# A minibinder against a Streptomyces DUF2399 domain

One leucine on a target strand sat where a helix, a loop and a strand of the starting minibinder converged. The target was a DUF2399 domain-containing protein from an unclassified Streptomyces, possibly just one domain of it. All structures and binding effects here were computed, and only experiments could confirm them.

Target sequence: MVGDRQSPLDGLGVVLLPAGTTGLRLDLHSRNLIFVENLQAAEALLELLAPSGEPPAILYHAGMPSHDILTHITALADQAAHVAIAPDADLGGTRIATAIWNSLTQTAQQRSVICDIGMTPTHTPQEPWPPDSPVWADLRTMLSSPAAALANGCLTRGYPVEQEGCIVEAMITHLNEAGAQ

Starting binder: MRRLRRARVRARGPTLEPEDEPDDSLLVALADALDDPDYPDALIVFGNTRIHIDEDATEDFVFEVFEYER

Computed backbone of the complex, before any changes:
């Protein structure tokens, strides 16, 4: 057995692991796992939270995760005590969050939340969707999904919220509620 | 002072020593790594993680690790 191999770099950082290669996986050394859609959001969270006693692990997903990525997500989420899925607050985010949620085991789902970053008061309002945009009907279909609360938040606001401006405040709030430090 | 280090690791064979990155941001370093045509779909995780290699791993492959010094 080859067994576990420690990263050659000790400390906080980022790992890029080829998702389709069998025989490799990541093991978390964090109690909190946060999914973000934006690479700048991931870096901002790491930089602000790194001085804490237990920084979160942050998974960056560029849009909709592939099947191979979802397989890794299943295994990673089972290792975490608390999971936050923090997509952009828009139609795409409801679909991505649903796909991530559906990849989780039932046990991991019980420790997970889909966050509506648009609830954060520091977000920047954007141009509302036109009244005749198909986005309204599409968001209403998400009201029966695991992302229903996020979809309802999107419908109530009437515009999308991208995470760059509010993700740190949203995740600090989440981590405080989860009891993490 | 923040200093980035980059390592390339193989599942089989010797692990190369980490190299200092230029004074570029982490985002620039990651974008360069992701443009590599030998680097397909990748799992990207920030934080303190370990790489586990199963006993039945058969492929020789390369993955990137960037260490973020505080």
């Amino acid at each position: 057995m080859v067994g576990d191999r420690q990263s050659p770099l000790d400390g906080l950082g980022v790992v890029l692991l080829p998702a389709g290669t069998t025989g490799l996986r990541l093991d978390l050394h964090s109690r909190n796992l946060i999914f973000v859609e934006n690479l700048q959001a991931a870096e901002a969270l790491l930089e602000l939270l790194a001085p804490s006693g237990e920084p979160p692990a942050i998974l960056y997903h560029a849009g909709m995760p592939s099947h191979d990525i979802l397989t890794h997500i299943t295994a990673l989420a089972d290792q975490a005590a608390h999971v936050a899925i923090a997509p952009d607050a828009d139609l795409g985010g409801t679909r991505i969050a649903t796909a991530i949620w559906n990849s989780l085991t039932q046990t991991a789902q019980q420790r997970s939340v889909i966050c509506d970053i648009g609830m954060t008061p520091t977000h920047t309002p954007q141009e509302p969707w036109p009244p005749d945009s198909p986005v309204w009907a599409d968001l209403r279909t998400m009201l029966s999904s695991p992302a229903a609360a996020l979809a309802n938040g999107c419908l109530t606001r009437g515009y999308p919220v991208e995470q760059e401006g509010c993700i740190v405040e949203a995740m600090i709030t989440h981590l405080n509620e989860a009891g993490a430090q | 002072m923040r200093r980035l280090r980059r390592a390339r690791v193989r599942a089989r064979g010797p692990t190369l020593e980490p190299e200092d990155e230029p004074d570029d941001s982490l985002l620039v370093a990651l974008a360069d790594a992701l443009d590599d045509p030998d680097y397909p779909d990748a799992l990207i995780v920030f934080g303190n993680t370990r790489i586990h290699i199963d006993e039945d791993a058969t492929e020789d492959f390369v993955f990137e690790v960037f260490e973020y010094e505080r």

Every mutation was made in the binder, and each mutant was compared with the baseline, the best design up to that point.

## The loop beside the target's Thr21

Phe61Gln was predicted to leave the stability of the complex about unchanged. The phenylalanine had rested on the target's Thr21 and Leu24. Glutamine kept Thr21 and hydrogen-bonded to the backbone of the target's Thr22, apparently an even trade, and the baseline stayed.

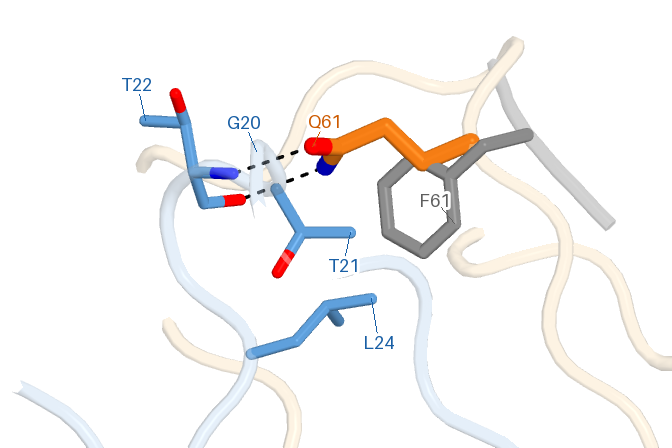
Phe61Gln near the target's Thr21, Thr22 and Leu24, with the old side chain gray, the new one orange and target residues blue. The close-ups each come from a single predicted structure, whose polar contacts are dashed; a bond that most other predictions lack is treated as absent in the text.

Leu27Lys/Gly47Lys/Ile51Trp/Phe61Met was predicted to destabilize the complex. Lys27 lost the target's Glu43, and Lys47 gave up a backbone hydrogen bond to its Gly13. Trp51 touched more of the target but lost the backbone bond to Arg5, while Met61 traded the target's Leu24 for Pro18. The broken backbone bonds may have outweighed the added packing.

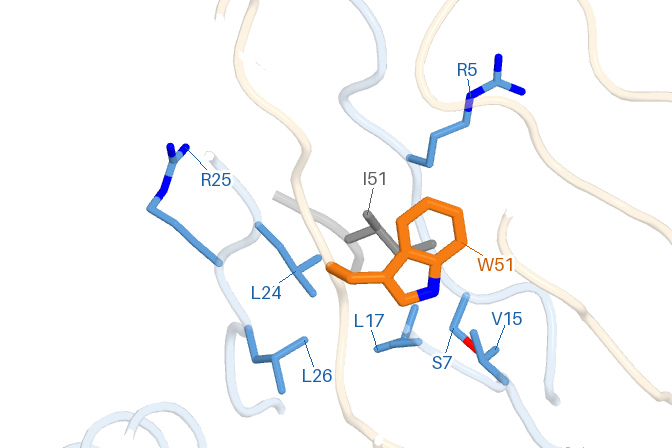
Ile51Trp with the target's Arg5, Ser7, Val15 and Leu17.

The predictions also had Pro18Leu/Ile53Val/Ala57Gln/Phe61Ser destabilizing the complex. The original residues had touched the target's Leu9, Arg5, Gly23, Thr21 and Leu24. No reliable binding arrangement emerged, so the cause could not be traced.

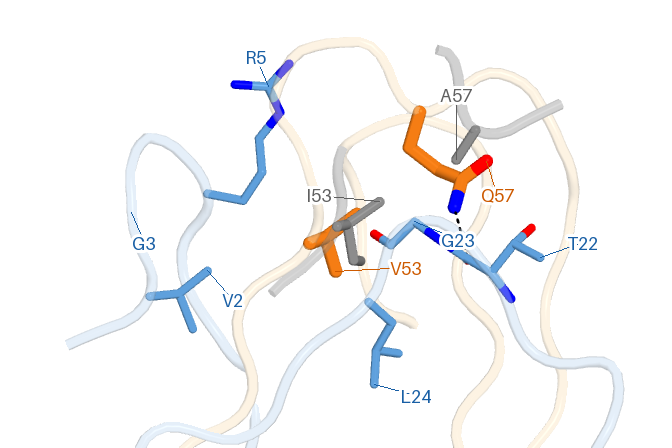
Ile53Val and Ala57Gln near the target's Arg5, Gly23 and Leu24.

## The surface around the target's Leu16

Tyr39Arg made little difference to predicted stability and was not kept. Tyrosine had leaned on the target's Leu16, the leucine at the convergence, whereas arginine found no lasting partner. Other binder residues also covered Leu16, which may have made this contact dispensable.

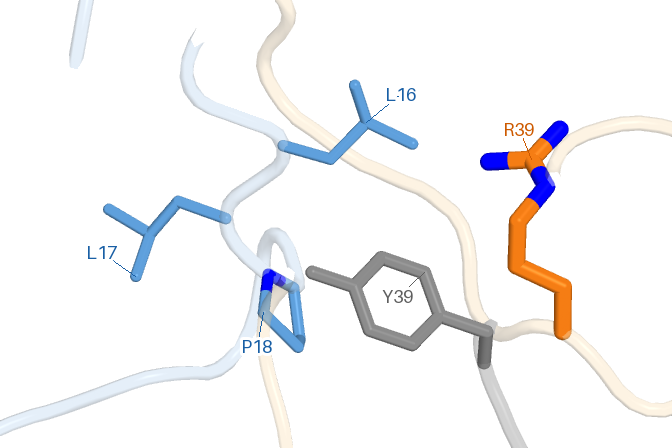
Tyr39Arg beside the target's Leu16, Leu17 and Pro18.

Ala33Glu was predicted to destabilize the complex. Both side chains, on the binder's helix, only grazed the target's Leu16, so direct contacts explained little. A carboxylate may have been poorly suited to these nonpolar surroundings.

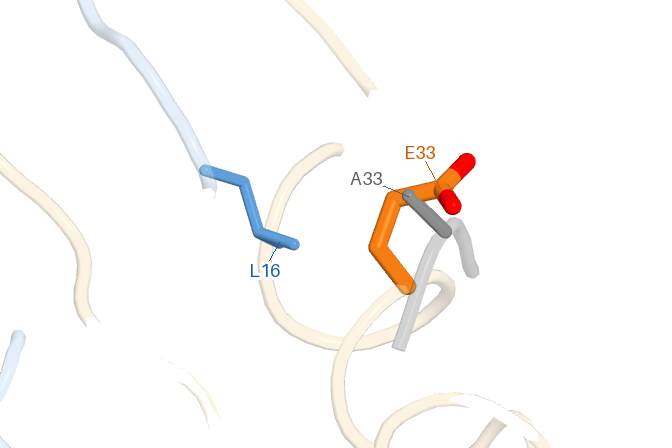
Ala33Glu near the target's Leu16.

A large destabilization was predicted for Arg2Glu/Leu26Ile/Leu30Phe/Val45Met, which could not be placed on the target with confidence. Arg2 had formed a salt bridge with the target's Glu47, which a glutamate could repel. The other three had packed against the target's hydrophobic residues, including Val14, Leu16 and Leu59, where altered shapes might not fit. No single cause was isolated.

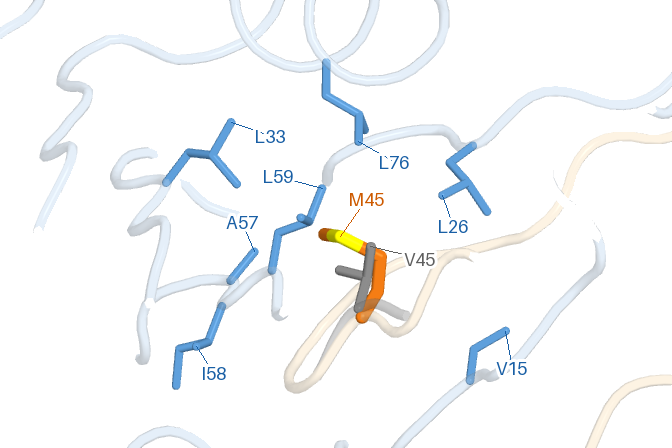
Val45Met among the target's Val15, Leu26 and Leu59.

## The paired strands and their loops

Ile44Val/Ile51Val/Phe61Gln/Glu67Asn was predicted to stabilize the complex, and all four mutations entered the baseline. Val44 preserved the packing and backbone bond with the target's Tyr60. Val51 packed on the target's Leu24 instead of Val15, and Gln61 hydrogen-bonded to its Thr22. Asn67 bonded to the backbone of the target's Asp10 and removed a negative charge beside it, plausibly easing repulsion. Phe61Gln alone had been neutral, but the credit could not be assigned further.

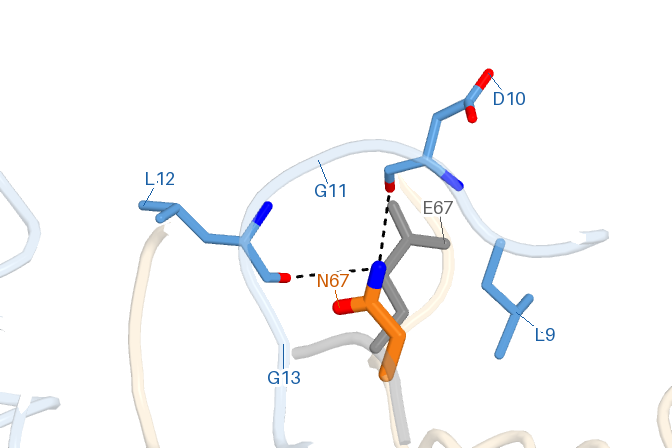
Glu67Asn with the target's Leu9, Asp10 and Gly13.

Tyr39Gln/Val45Thr/Val65Ser/Phe66Leu was predicted to destabilize the complex severely, and its position on the target was uncertain. Val45 had packed against the target's Leu26 and Leu59, Val65 against Leu9, and Tyr39 and Phe66 against Leu16. Smaller or more polar side chains probably covered these leucines poorly.

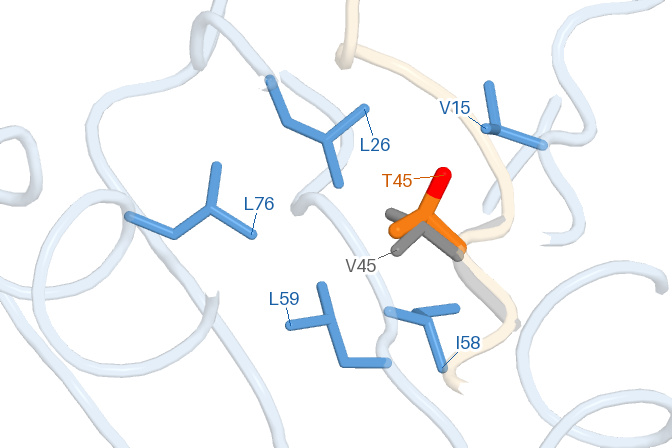
Val45Thr near the target's Val15, Leu26 and Leu59.

With Asp41Gln, predicted stability barely moved, and the baseline stood. Glutamine kept the backbone bond to the target's Ala19 and the packing on Ile69, and reached the backbones of the target's His61, Ala62 and Ser66. Extra hydrogen bonds can bring little gain when they replace bonds to water.

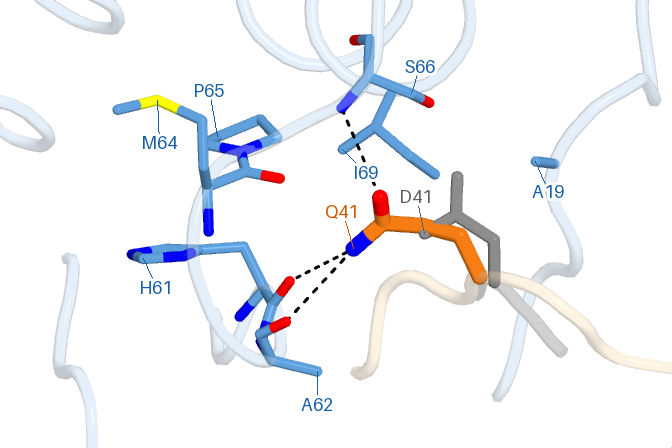
Asp41Gln with the target's Ala19, His61, Ala62, Ser66 and Ile69.

Leu27Met/Leu43Phe/Gly47Ser/Gln61Phe was predicted to destabilize the complex greatly. Phe43 touched more of the pocket lined by the target's Leu26, Leu59 and Ile69, and Ser47 kept its backbone bond. However, Met27 lost the target's Gln40, Phe61 lost the bond to Thr22, and contacts with the target's Pro8 and Leu9 fell away. Crowding at position 43 or strain at position 47 was possible, but neither was tested alone.

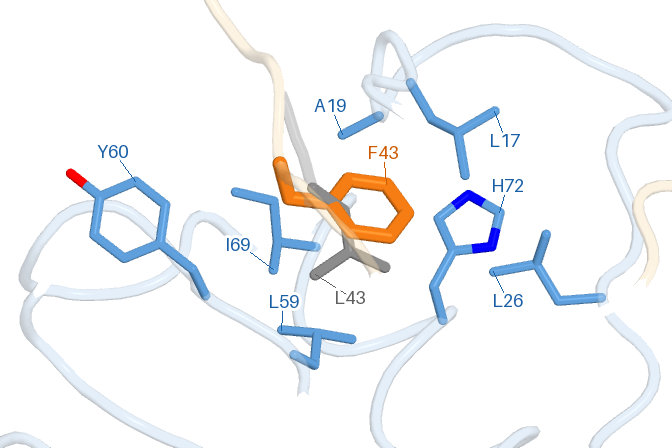
Leu43Phe among the target's Leu17, Leu26, Leu59, Ile69 and His72.

Asn48Asp had no clear effect on predicted stability and was set aside. Both residues packed on the target's His29 and bonded to it backbone to backbone, an interaction that does not need a particular side chain.

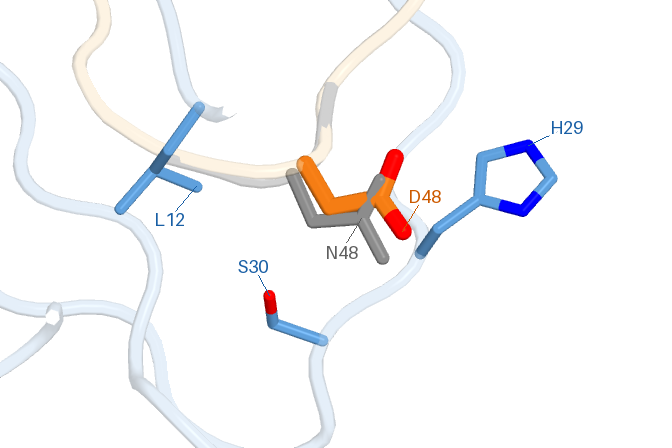
Asn48Asp beside the target's His29 and Ser30.

## The target's Leu16 and Arg25 strands

Ala33Val was predicted to stabilize the complex and joined the baseline. Valine itself still only brushed the target's Leu16, but its neighbors rearranged: the binder's Leu30 and Val44 gained contact with that leucine, while Leu34 and Ala42 lost it. Together with the glutamate result, this suggested that position 33 favored a modest nonpolar side chain, perhaps through indirect packing effects.

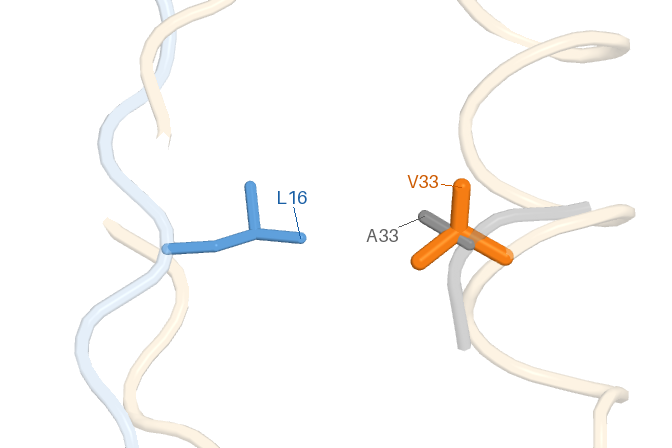
Ala33Val near the target's Leu16.

His52Arg left the complex about as stable as before in the prediction, and histidine stayed. Arginine kept the backbone bond to the target's Arg25 and swapped a hydrogen bond with Asp4 for a salt bridge with Asp27. Its charge also lay close to that of Arg25, which may have cancelled the benefit.

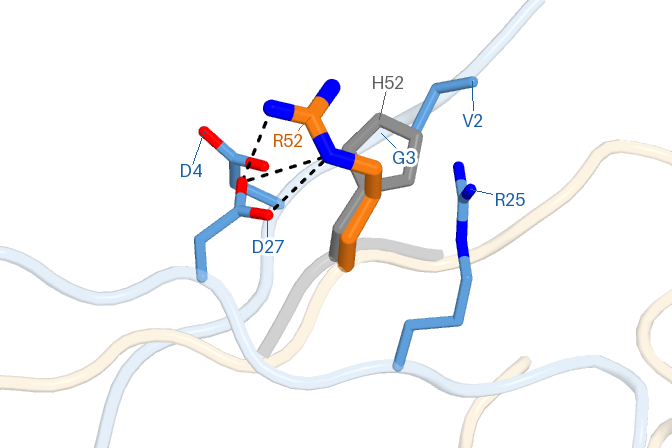
His52Arg with the target's Asp4, Arg25 and Asp27.

Glu64Arg, on its own, was predicted to destabilize the complex sharply. Glu64 had been bonded to the target's Leu16 backbone to backbone, while Arg64 merely skimmed the target's Pro18. The binder shifted and lost contacts with the target's Leu17, Leu26 and Gln40. The charge reversal apparently disturbed the strand pairing, though the contacts did not show how.

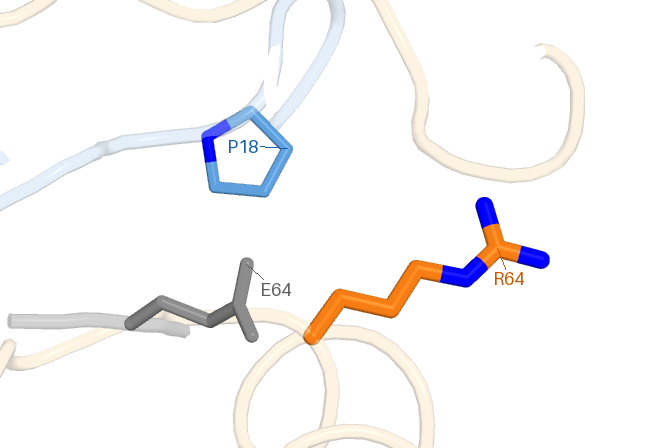
Glu64Arg near the target's Pro18, with the old binder laid onto the new pose.

## The flanks and the target's helical face

Ile53Pro was predicted to be roughly neutral for the complex and was not adopted. Proline retained packing on the target's Val2 and Arg5 but lost Leu24, which the binder's Ala11 picked up, possibly in compensation.

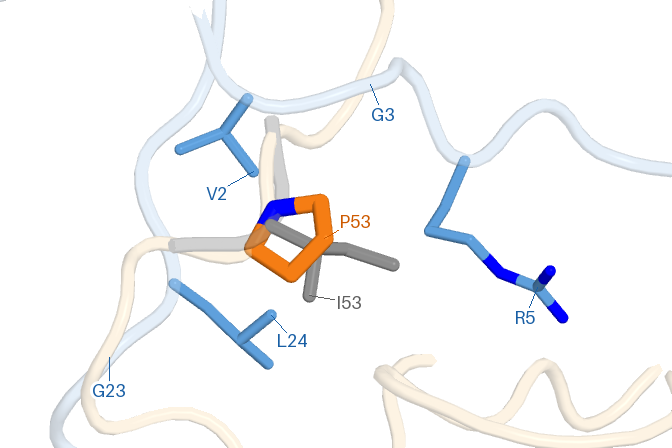
Ile53Pro with the target's Val2, Arg5 and Leu24.

For Leu27Tyr, the predicted stability stayed level, so leucine remained. Tyrosine still packed on the target's Leu39 and Gln40, and a hydrogen bond involving the backbone replaced the packing on Glu43. This helical face seemed to accept either side chain.

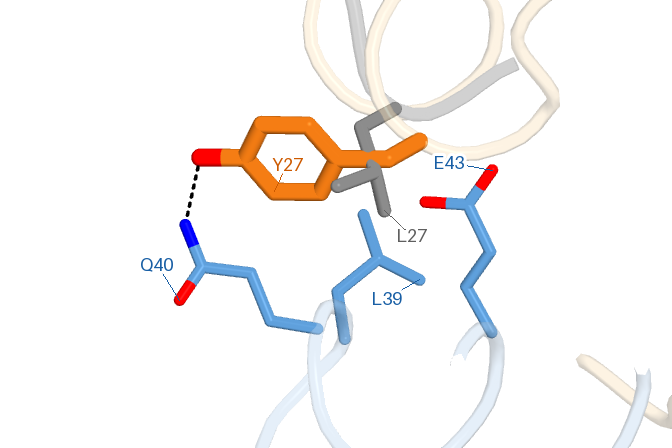
Leu27Tyr against the target's Leu39, Gln40 and Glu43.

Leu4Tyr was predicted to stabilize the complex and became part of the baseline. Neither residue made a steady contact with the target, so any benefit was presumably indirect. Elsewhere, the binder's Val33 settled onto the target's Leu16 and its Asn48 bonded to Ser30, while a few other contacts disappeared.

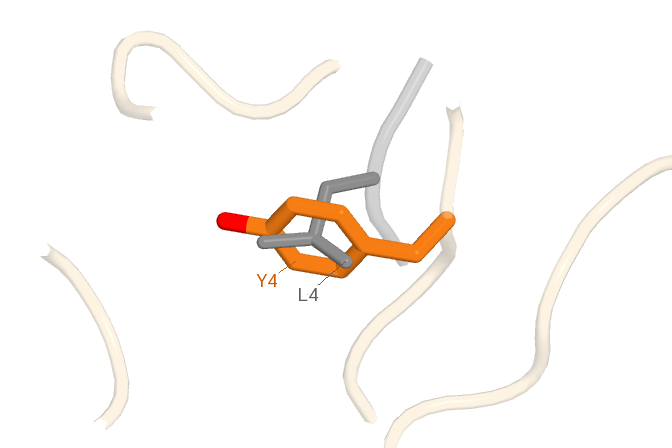
Leu4Tyr, with no target residue close enough to be drawn.

Tyr39Leu/Phe46Arg/Glu55Arg/Asn67Ile was predicted to destabilize the complex heavily, and no dependable bound structure resulted. Phe46 had filled a patch formed by the target's Val14, Leu39, Ala42 and Leu46, where a charged arginine would probably be costly. The other three had touched the target's Leu16, Val2 and Leu9, and could also have contributed.

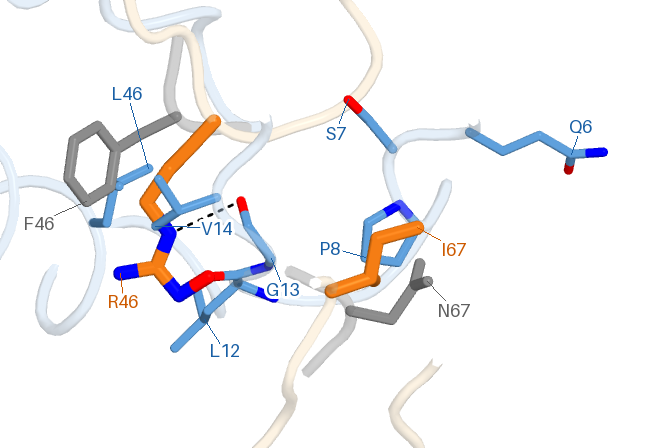
Phe46Arg and Asn67Ile near the target's Leu12, Gly13, Val14 and Leu46.

## What this target wants from a binder

The best design carried Leu4Tyr/Ala33Val/Ile44Val/Ile51Val/Phe61Gln/Glu67Asn and was predicted, with a confidently modelled interface, to form a far more stable complex than the starting binder.

Final binder: MRRYRRARVRARGPTLEPEDEPDDSLLVALADVLDDPDYPDALVVFGNTRVHIDEDATEDQVFEVFNYER

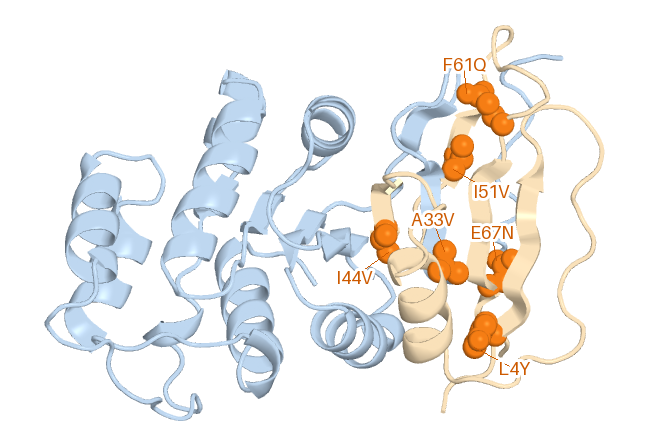
The final complex, with the target pale blue, the binder pale orange and the side chains that differ from the start as orange spheres.

The predictions favored a binder anchored by backbone pairing. Binder residues 43 to 47 bonded to the target's Gly13, Val15, Leu17, Ile58 and Tyr60. Residues 50 to 54 paired with the target's Gly23 to Asp27, and residues 64 to 68 with its Leu12 to Leu16.

The favored designs kept hydrophobic side chains over this framework: Leu43 and Val45 toward the target's Leu26, Leu59 and Ile69, Phe46 on the patch around its Leu39, and Leu30, Val33, Val44 and Phe66 around its Leu16. Small polar residues suited binder positions 61 and 67, and tyrosine was favored at position 4. Positions 27, 39, 41, 48, 52 and 53 each tolerated a substitution without gain.

The clearest things to avoid, in these predictions, were glutamate at binder position 33 and arginine in place of Glu64. Changing Leu43, Val45, Phe46 or Gly47 also looked risky, although that evidence came only from mutants carrying several mutations.